The target is maltose O-acetyltransferase from Enterobacterales.

Target sequence: MFNYWILLLKKRISPLAASIFFNSSQASRKKKNRILGKAGIKTNGSFTIRPPFFFEKGNILIGSNSYINSGCVILDHAQVIIGESTFIGPHVTLTTVAHPTSPAERCSRLLKQPIRIGNNVWIGAGAVILPGVTIGDGSIVAANSVVNCDVQPNSLYAGAPAVFKKNLE

Starting binder sequence: SPVKVTPAQLRQIRRFVVAMAEYAGLLGKIIHDEMMDPDDPDHPIAFDAVLDGDRVIIDLTQGDRRERVVVPAS

Modelled complex:
Amino acid sequence: MFNYWILLLKKRISPLAASIFFNSSQASRKKKNRILGKAGIKTNGSFTIRPPFFFEKGNILIGSNSYINSGCVILDHAQVIIGESTFIGPHVTLTTVAHPTSPAERCSRLLKQPIRIGNNVWIGAGAVILPGVTIGDGSIVAANSVVNCDVQPNSLYAGAPAVFKKNLE
Amino acid sequence: SPVKVTPAQLRQIRRFVVAMAEYAGLLGKIIHDEMMDPDDPDHPIAFDAVLDGDRVIIDLTQGDRRERVVVPAS
Repeated sequence: MFNYWILLLKKRISPLAASIFFNSSQASRKKKNRILGKAGIKTNGSFTIRPPFFFEKGNILIGSNSYINSGCVILDHAQVIIGESTFIGPHVTLTTVAHPTSPAERCSRLLKQPIRIGNNVWIGAGAVILPGVTIGDGSIVAANSVVNCDVQPNSLYAGAPAVFKKNLE
Repeated sequence: SPVKVTPAQLRQIRRFVVAMAEYAGLLGKIIHDEMMDPDDPDHPIAFDAVLDGDRVIIDLTQGDRRERVVVPAS
């Protein structure tokens, strides 16, 4: 297991090393967040992530007072921005990557598009956010939704694929 | 002692629970989630809630604290 004090001495650590420490250590939230920062996860304040948590590159911004529940996976090959006071339910997947839909091209390249999640968003358990999606401030994504399009602010979206259901204002 | 939630936090929880019941197929099911407490970041506010007719029944947990709150669904 990775030792906090050895990791603290390093200027930078890999996302893999940070994930192993984060998921196996009894260290405080502040110590764990510091190690995530050495792996590239940036913030403007305090945030909480519950283990287990998996990420690939450390290309993630998380706003203050945001909460990511257990079992989340972020494939951050392009940038993932999560705003302030945003709550992400358990087992949510954020993926910035896809393979080409053509079988002939499937293995030849990786398609990458960033994800931006606004402020005061609440993403229900088990939702999947696909490459290139922007989720507007104040919105709710229902549990187990598959979001393949932008979500308007202050709106409820639900389903697979997710569609607009109502304005929350 | 009670879980210290603000009226705004209760409105957030109620709105989320109603949304899950009506639009995620969870009507009549217990809906669980957790939210950040900015005043106590190490102890999230957790809830187990159900939409029951015109009311939302919410069981709150924060650390060792437990509380049941019943609010109107609208």

All structures and binding outcomes described here come from computation, and none has been measured.

## Variant 1: M36Q

M36, in a binder loop, rests against the target's F47, N65 and Y67. What happens when it becomes glutamine?

Predicted binding is stronger, and this variant becomes the incumbent. Q36 gives up the contact with target F47 but stays against N65 and Y67 and adds a hydrogen bond to T48. Glutamine has about the reach of methionine, and its amide tip probably suits this partly polar patch better.

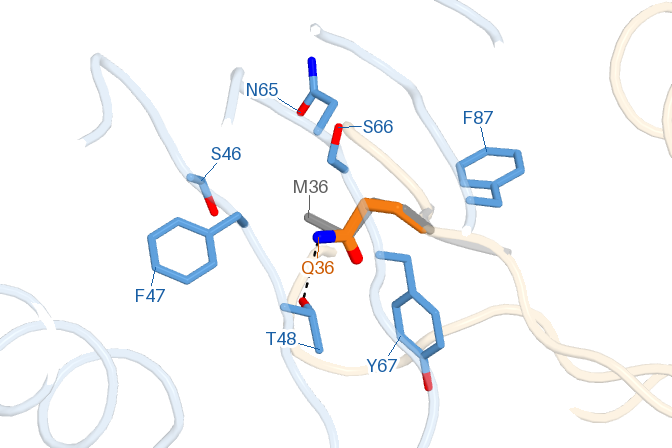
M36Q beside target S46, F47, T48, N65 and Y67, with the old side chain in gray, the new one in orange and target residues in blue. In every panel, a dashed line is a polar contact in that particular model; the text follows the consensus of the predictions, so the two can differ.

## Variant 2: D33E

On the binder's first strand, D33 hydrogen-bonds to target N69 and W122 and also lies against the tryptophan. How does glutamate, one carbon longer, compare?

Computed binding goes down sharply, and the incumbent stays. The variant cannot be placed reliably on the target, so its contacts are unknown. Since the charge is unchanged, one possibility is that the extra length carries the carboxylate past its hydrogen-bond partners while adding little packing.

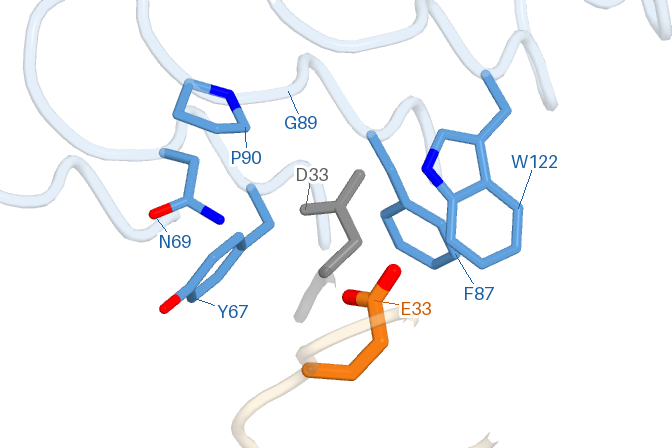
D33E overlaid on the earlier design's pose, near target N69, F87, G89 and W122.

## Variant 3: F47M

The binder's own F47, on its second strand, leans on target W122. What is the effect of exchanging its ring for a methionine chain?

The predicted effect is strongly negative, and F47 is kept. No trustworthy model of the complex emerges. Methionine is also hydrophobic, which suggests that the flat, rigid shape of phenylalanine matters, either for meeting the tryptophan or for supporting the binder's fold.

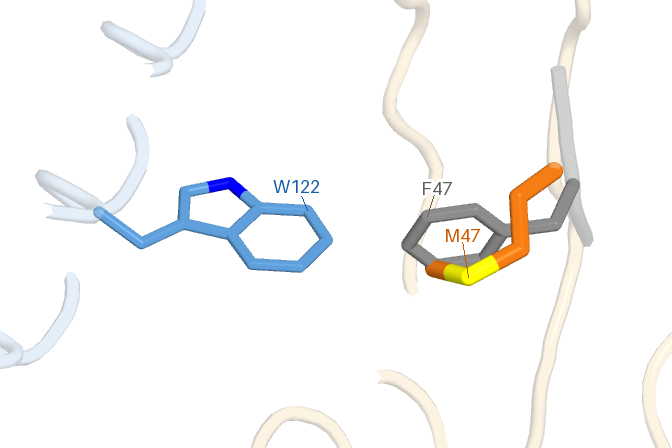
Binder F47M superimposed on the earlier design's pose, next to target W122.

## Variant 4: M35W

M35, on the first strand of the binder, sits against target F87. How does a tryptophan fare beside that ring?

Predicted binding is far weaker, so the substitution is dropped. The binder's position on the target becomes uncertain. Aromatic rings can pair well, but the bulky indole may not fit a space to which flexible methionine can adapt.

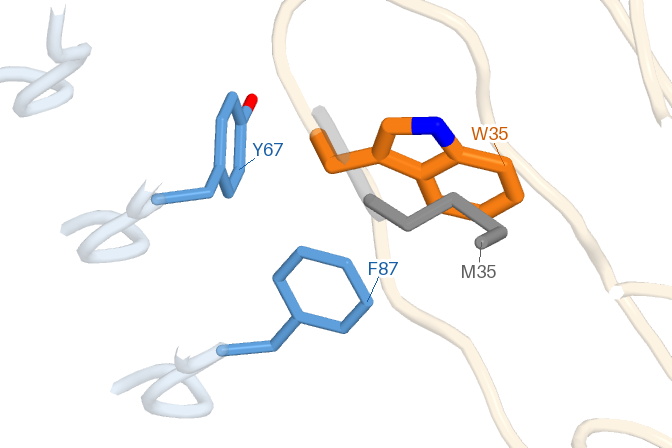
M35W placed on the earlier design's pose, with target Y67 and F87.

## Variant 5: D33V

Binder D33 touches target W122 and hydrogen-bonds to both it and N69. What if the position holds valine, a small hydrophobic residue common in strands?

Computed binding drops a long way, leaving the incumbent in place. There is no dependable bound structure to inspect. Valine's side chain cannot make the aspartate's hydrogen bonds, and it is probably too short to offer much packing in exchange.

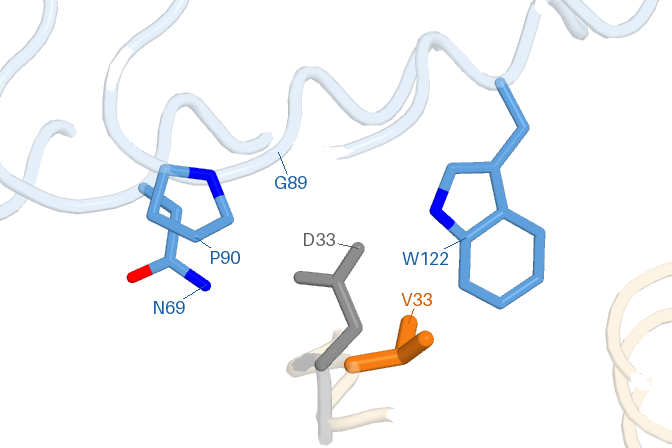
D33V overlaid on the earlier design's pose, among target N69, G89, P90 and W122.

## Variant 6: R15K

From the binder's first helix, R15 lies along target I140 and L168. What follows from a substitution to lysine, which keeps the positive charge?

The predicted effect is large and negative, and arginine stays. With the variant's docking unresolved, the reason can only be inferred. Charge alone seems insufficient, and arginine's longer reach and broad, flat guanidinium group may be what fits this surface.

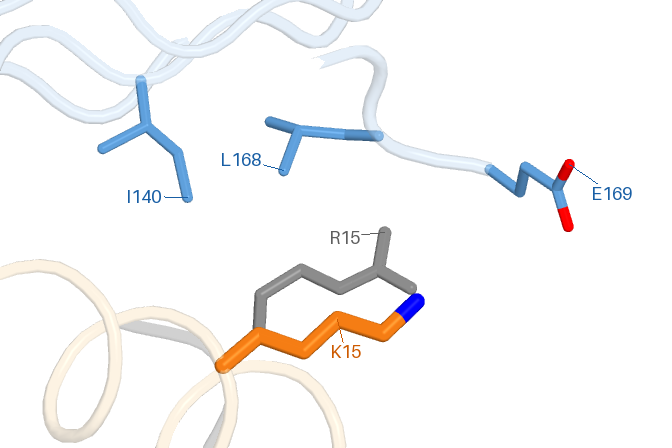
R15K set on the earlier design's pose, near target I140, L168 and E169.

## Variant 7: F16H

F16, also on the binder's first helix, nestles among target W122, G124 and I140. How does the ring of histidine compare there?

Predicted binding is much weaker, and the variant is set aside. Its modelled position is too doubtful to read contacts from. Histidine is smaller and more polar, and burying its nitrogens among largely nonpolar neighbours would probably cost hydrogen bonds to water without replacing them.

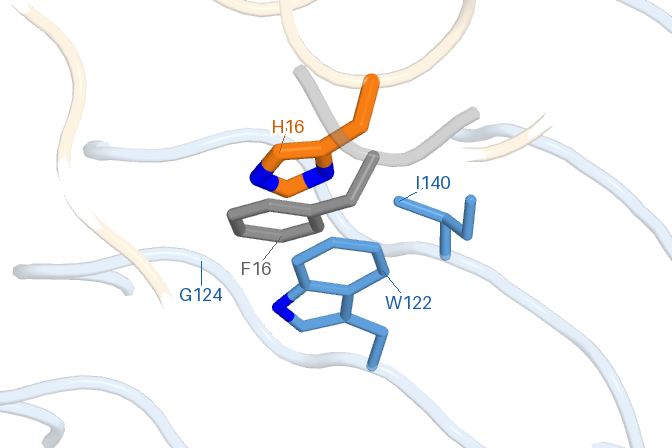
F16H with target W122, G124 and I140.

## Variant 8: P38S

P38 lies in a binder loop and contacts target N65. What does serine, with its small hydroxyl-bearing side chain, do in its place?

Computed binding goes down steeply, so proline remains. The prediction settles on no reliable arrangement of the two proteins. Proline restricts the backbone, and serine may loosen a loop that also presents the binder's Q36 and D42 to the target.

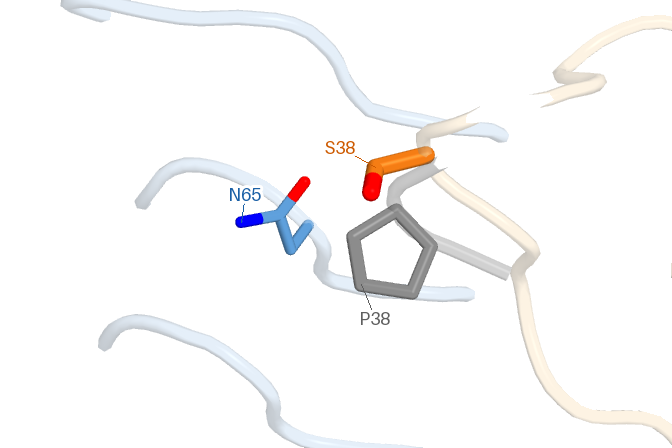
P38S superimposed on the earlier design's pose, beside target N65.

## Variant 9: Q12F

In the incumbent, Q12 on the first helix only grazes target F87, N120 and W122. What happens with phenylalanine at this position?

The predicted effect is heavily negative, and Q12 is retained. Where the variant would sit is unclear. Although aromatic partners are nearby, a light contact need not mean spare room, and a rigid ring may crowd the packing around target W122.

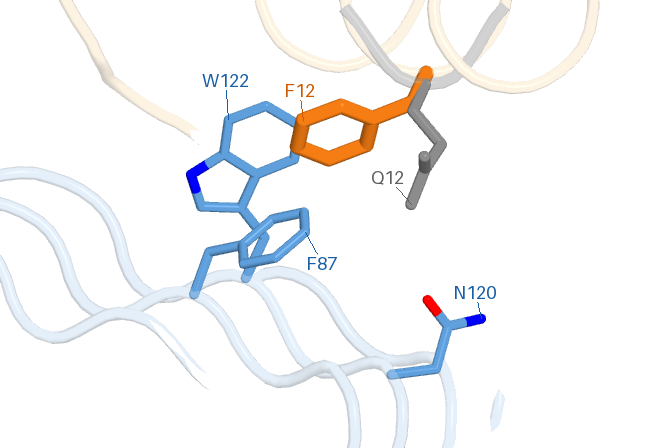
Q12F placed on the earlier design's pose, near target F87, N120 and W122.

## Variant 10: M20W

M20, on the binder's first helix, meets A142 and A143 in a target loop. How does the design respond to tryptophan here?

Predicted binding becomes far weaker, and the incumbent is unchanged. No credible bound arrangement is found. The small alanines let the binder come close to the target's backbone, which probably leaves too little space for an indole.

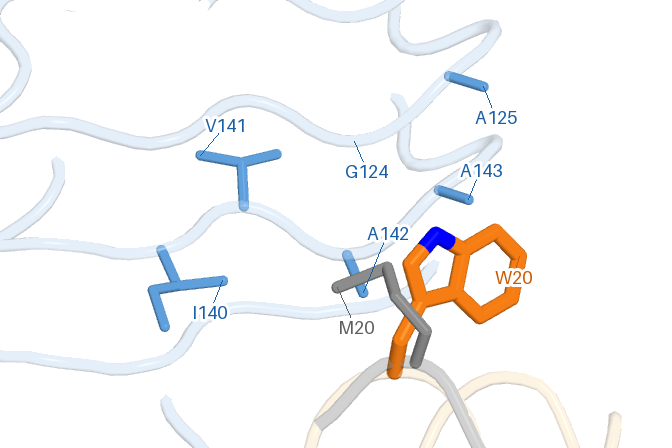
M20W overlaid on the earlier design's pose, with target G124, I140, A142 and A143.

## Variant 11: P44L

The binder's loop residue P44 presses against target Y67. What comes of replacing it with leucine, a larger nonpolar residue?

Computed binding falls by a wide margin, and the substitution is not kept. The complex is too uncertain to show what leucine touches. Proline's compact ring often sits well against tyrosine, and its hold on the loop's shape may matter too.

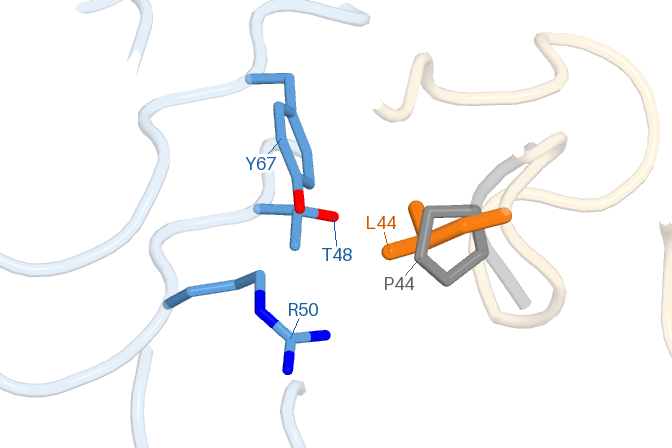
P44L near target T48, R50 and Y67.

## Variant 12: M20Q

Binder M20 still rests on the target loop at A142 and A143. What does glutamine, similar in length but polar, do there?

The predicted effect is positive, and the new incumbent carries M20Q along with M36Q. Q20 remains against target A142 and forms a hydrogen bond to the backbone of A143. A slim side chain apparently fits where tryptophan does not, and its amide can use a polar group that methionine leaves unpaired. Even a stretch of alanines offers hydrogen-bond partners through its main chain.

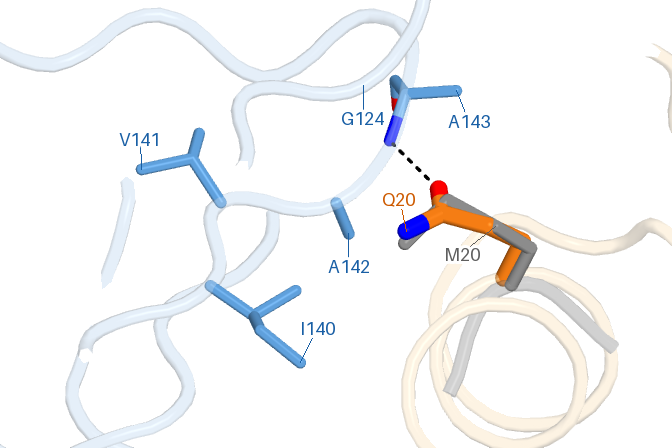
M20Q with target G124, I140, V141, A142 and A143.

## Variant 13: D33F

D33, on the binder's first strand, still lies against target W122, with hydrogen bonds to that residue and to N69. What is the result of putting phenylalanine there?

Computed binding goes up, and D33F joins M36Q and M20Q in the incumbent. The hydrogen bonds are gone, and F33 instead fits against target F87, G89 and W122. Elsewhere, binder Q12 now rests on target W122, and binder Y23 on target A158.

The likely explanation is that a large, flat ring covers enough of this aromatic patch to outweigh the lost bonds, helped by the room that glycine leaves. Valine would be too short for that, and glutamate too polar. Those substitutions are made without M20Q, however, so the comparison is not exact.

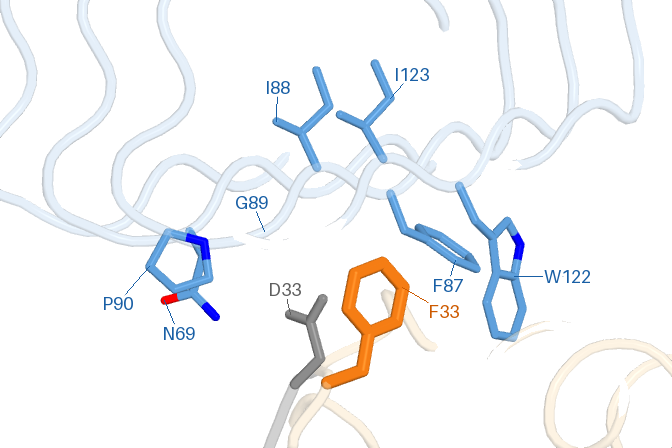
D33F among target N69, F87, G89, P90 and W122.

## Variant 14: Q9L

Q9, on the binder's first helix, makes only glancing contact with target W122. How does leucine compare?

Predicted binding is essentially unchanged, so the incumbent keeps Q9. L9 does settle against the tryptophan. Binder Q36 also gains contact with target F47 and hydrogen bonds to the side chain and backbone of target S46. These additions bring no clear benefit, and the contacts alone do not explain why.

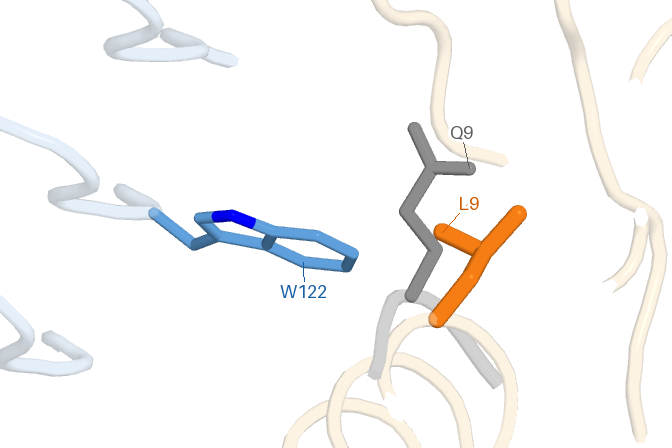
Q9L beside target W122.

## Variant 15: F47Y

Binder F47 reaches from the second strand to target W122. What happens when tyrosine adds a hydroxyl to its ring?

Predicted binding is much weaker, and phenylalanine stays. Y47 has no consistent contact with the target, although binder F16 picks up target F87 and binder Q36 hydrogen-bonds to target S46. The hydroxyl may be hard to accommodate in a snug, nonpolar space, displacing the ring. Taken with F47M, this suggests that the position needs both the shape and the nonpolar character of phenylalanine.

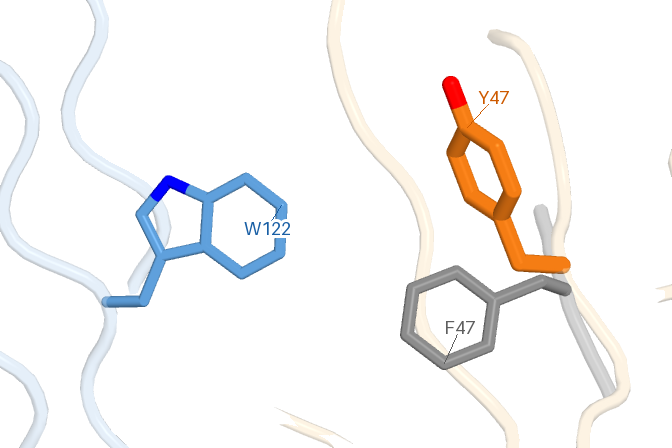
Binder F47Y with target W122.

## Variant 16: D52E

D52, on the binder's second strand, has no lasting contact with the target. What does lengthening it to glutamate do?

The predicted effect is about neutral, and the incumbent stands. E52 does not engage the target either. Keeping the same charge at a position outside the interface probably changes little that the target can sense.

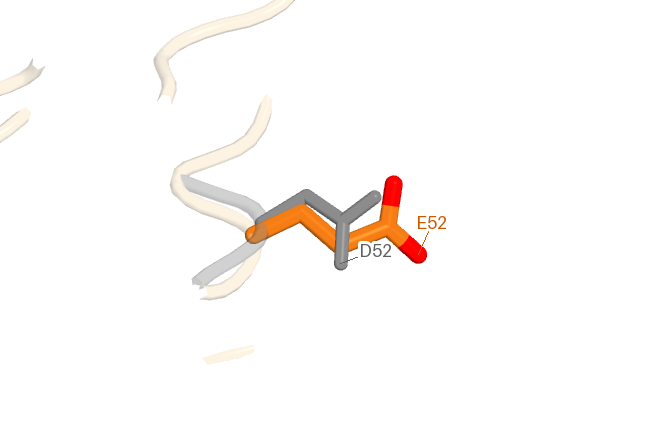
D52E on the binder, with no target residue near enough to draw.

## Variant 17: P44L

Loop residue P44 still lies against target Y67 in an incumbent that now includes M20Q and D33F. How does leucine fare in this setting?

Computed binding again goes far down, and proline is kept. This time the contacts can be read: L44 touches target T48 and Y67. Binder Q12 gains hydrogen bonds to the target backbone at N120 and G138, and binder F16 reaches target I123. Meanwhile, binder Q36 loses its contact with target Y67, and binder P41 comes away from target R29.

Both losses lie in the loop leading up to position 44, which suggests that leucine disturbs that loop's fit. New contacts at the substituted residue can come at its neighbours' expense.

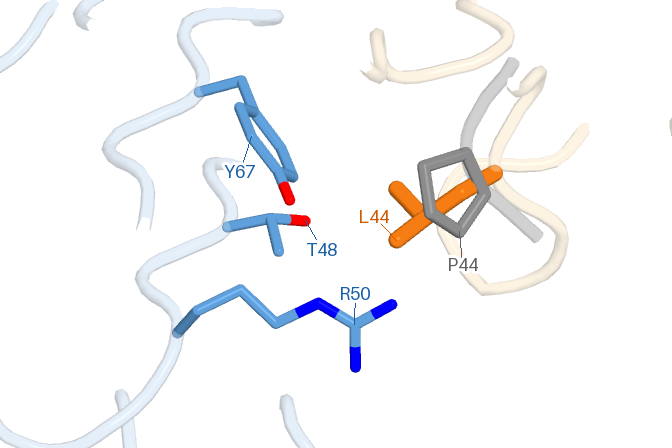
P44L shown with target T48, R50 and Y67.

## Variant 18: E67Q

E67, on the binder's fourth strand, makes no persistent contact with the target. What is the effect of removing its charge with glutamine?

Computed binding stays about level, and the substitution is not carried forward. Q67 likewise remains clear of the target, so the charge at this position seems to matter little to the modelled interface.

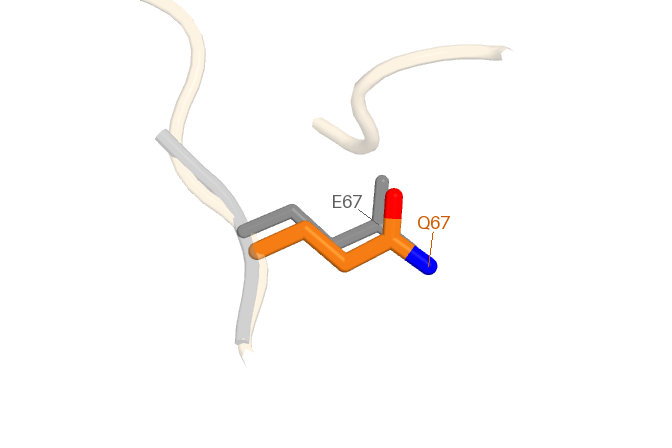
E67Q on the binder, with no target residue close enough to appear.

## The resulting design

The best design is variant 13, which combines M20Q, D33F and M36Q. Its predicted binding is far stronger than that of the starting binder, and its interface is modelled with confidence.

Final binder sequence: SPVKVTPAQLRQIRRFVVAQAEYAGLLGKIIHFEMQDPDDPDHPIAFDAVLDGDRVIIDLTQGDRRERVVVPAS

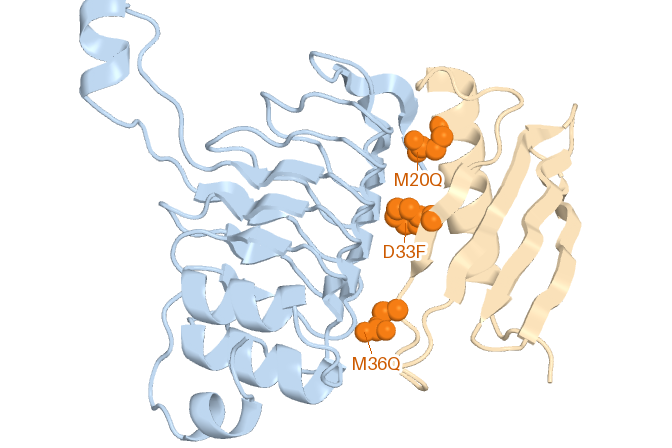
The whole final complex, with the target in pale blue, the binder in pale orange and the side chains that differ from the start as orange spheres.

## What this target wants from a binder

The predictions favor close, largely nonpolar packing around target W122 and F87. Binder F16, F33 and F47 supply phenylalanine rings, while Q12, I13 and M35 also gather around the tryptophan. Along the first helix, binder R15 holds target L168, binder A19 meets target L156, and binder Y23 covers target L156, A158 and K165.

Beside this cluster, they favor slender side chains that both pack and hydrogen-bond: glutamine at binder position 20 for the backbone of target A143, and at position 36 for target T48. They also favor prolines at binder positions 38 and 44, against target N65 and Y67. The model includes salt bridges from binder E34 to target R50 and from binder D42 to target R29, though no variant tests them.

The predictions argue against bulky rings at binder positions 12, 20 and 35, more polar rings at 16 and 47, and valine or glutamate at 33. Even mild-looking substitutions such as R15K and F47M are costly within the interface, whereas those at 52 and 67, outside it, make little difference. Added contacts alone do not ensure stronger predicted binding: the favored side chains appear to match the size and chemistry of their patch while leaving the surrounding fit intact.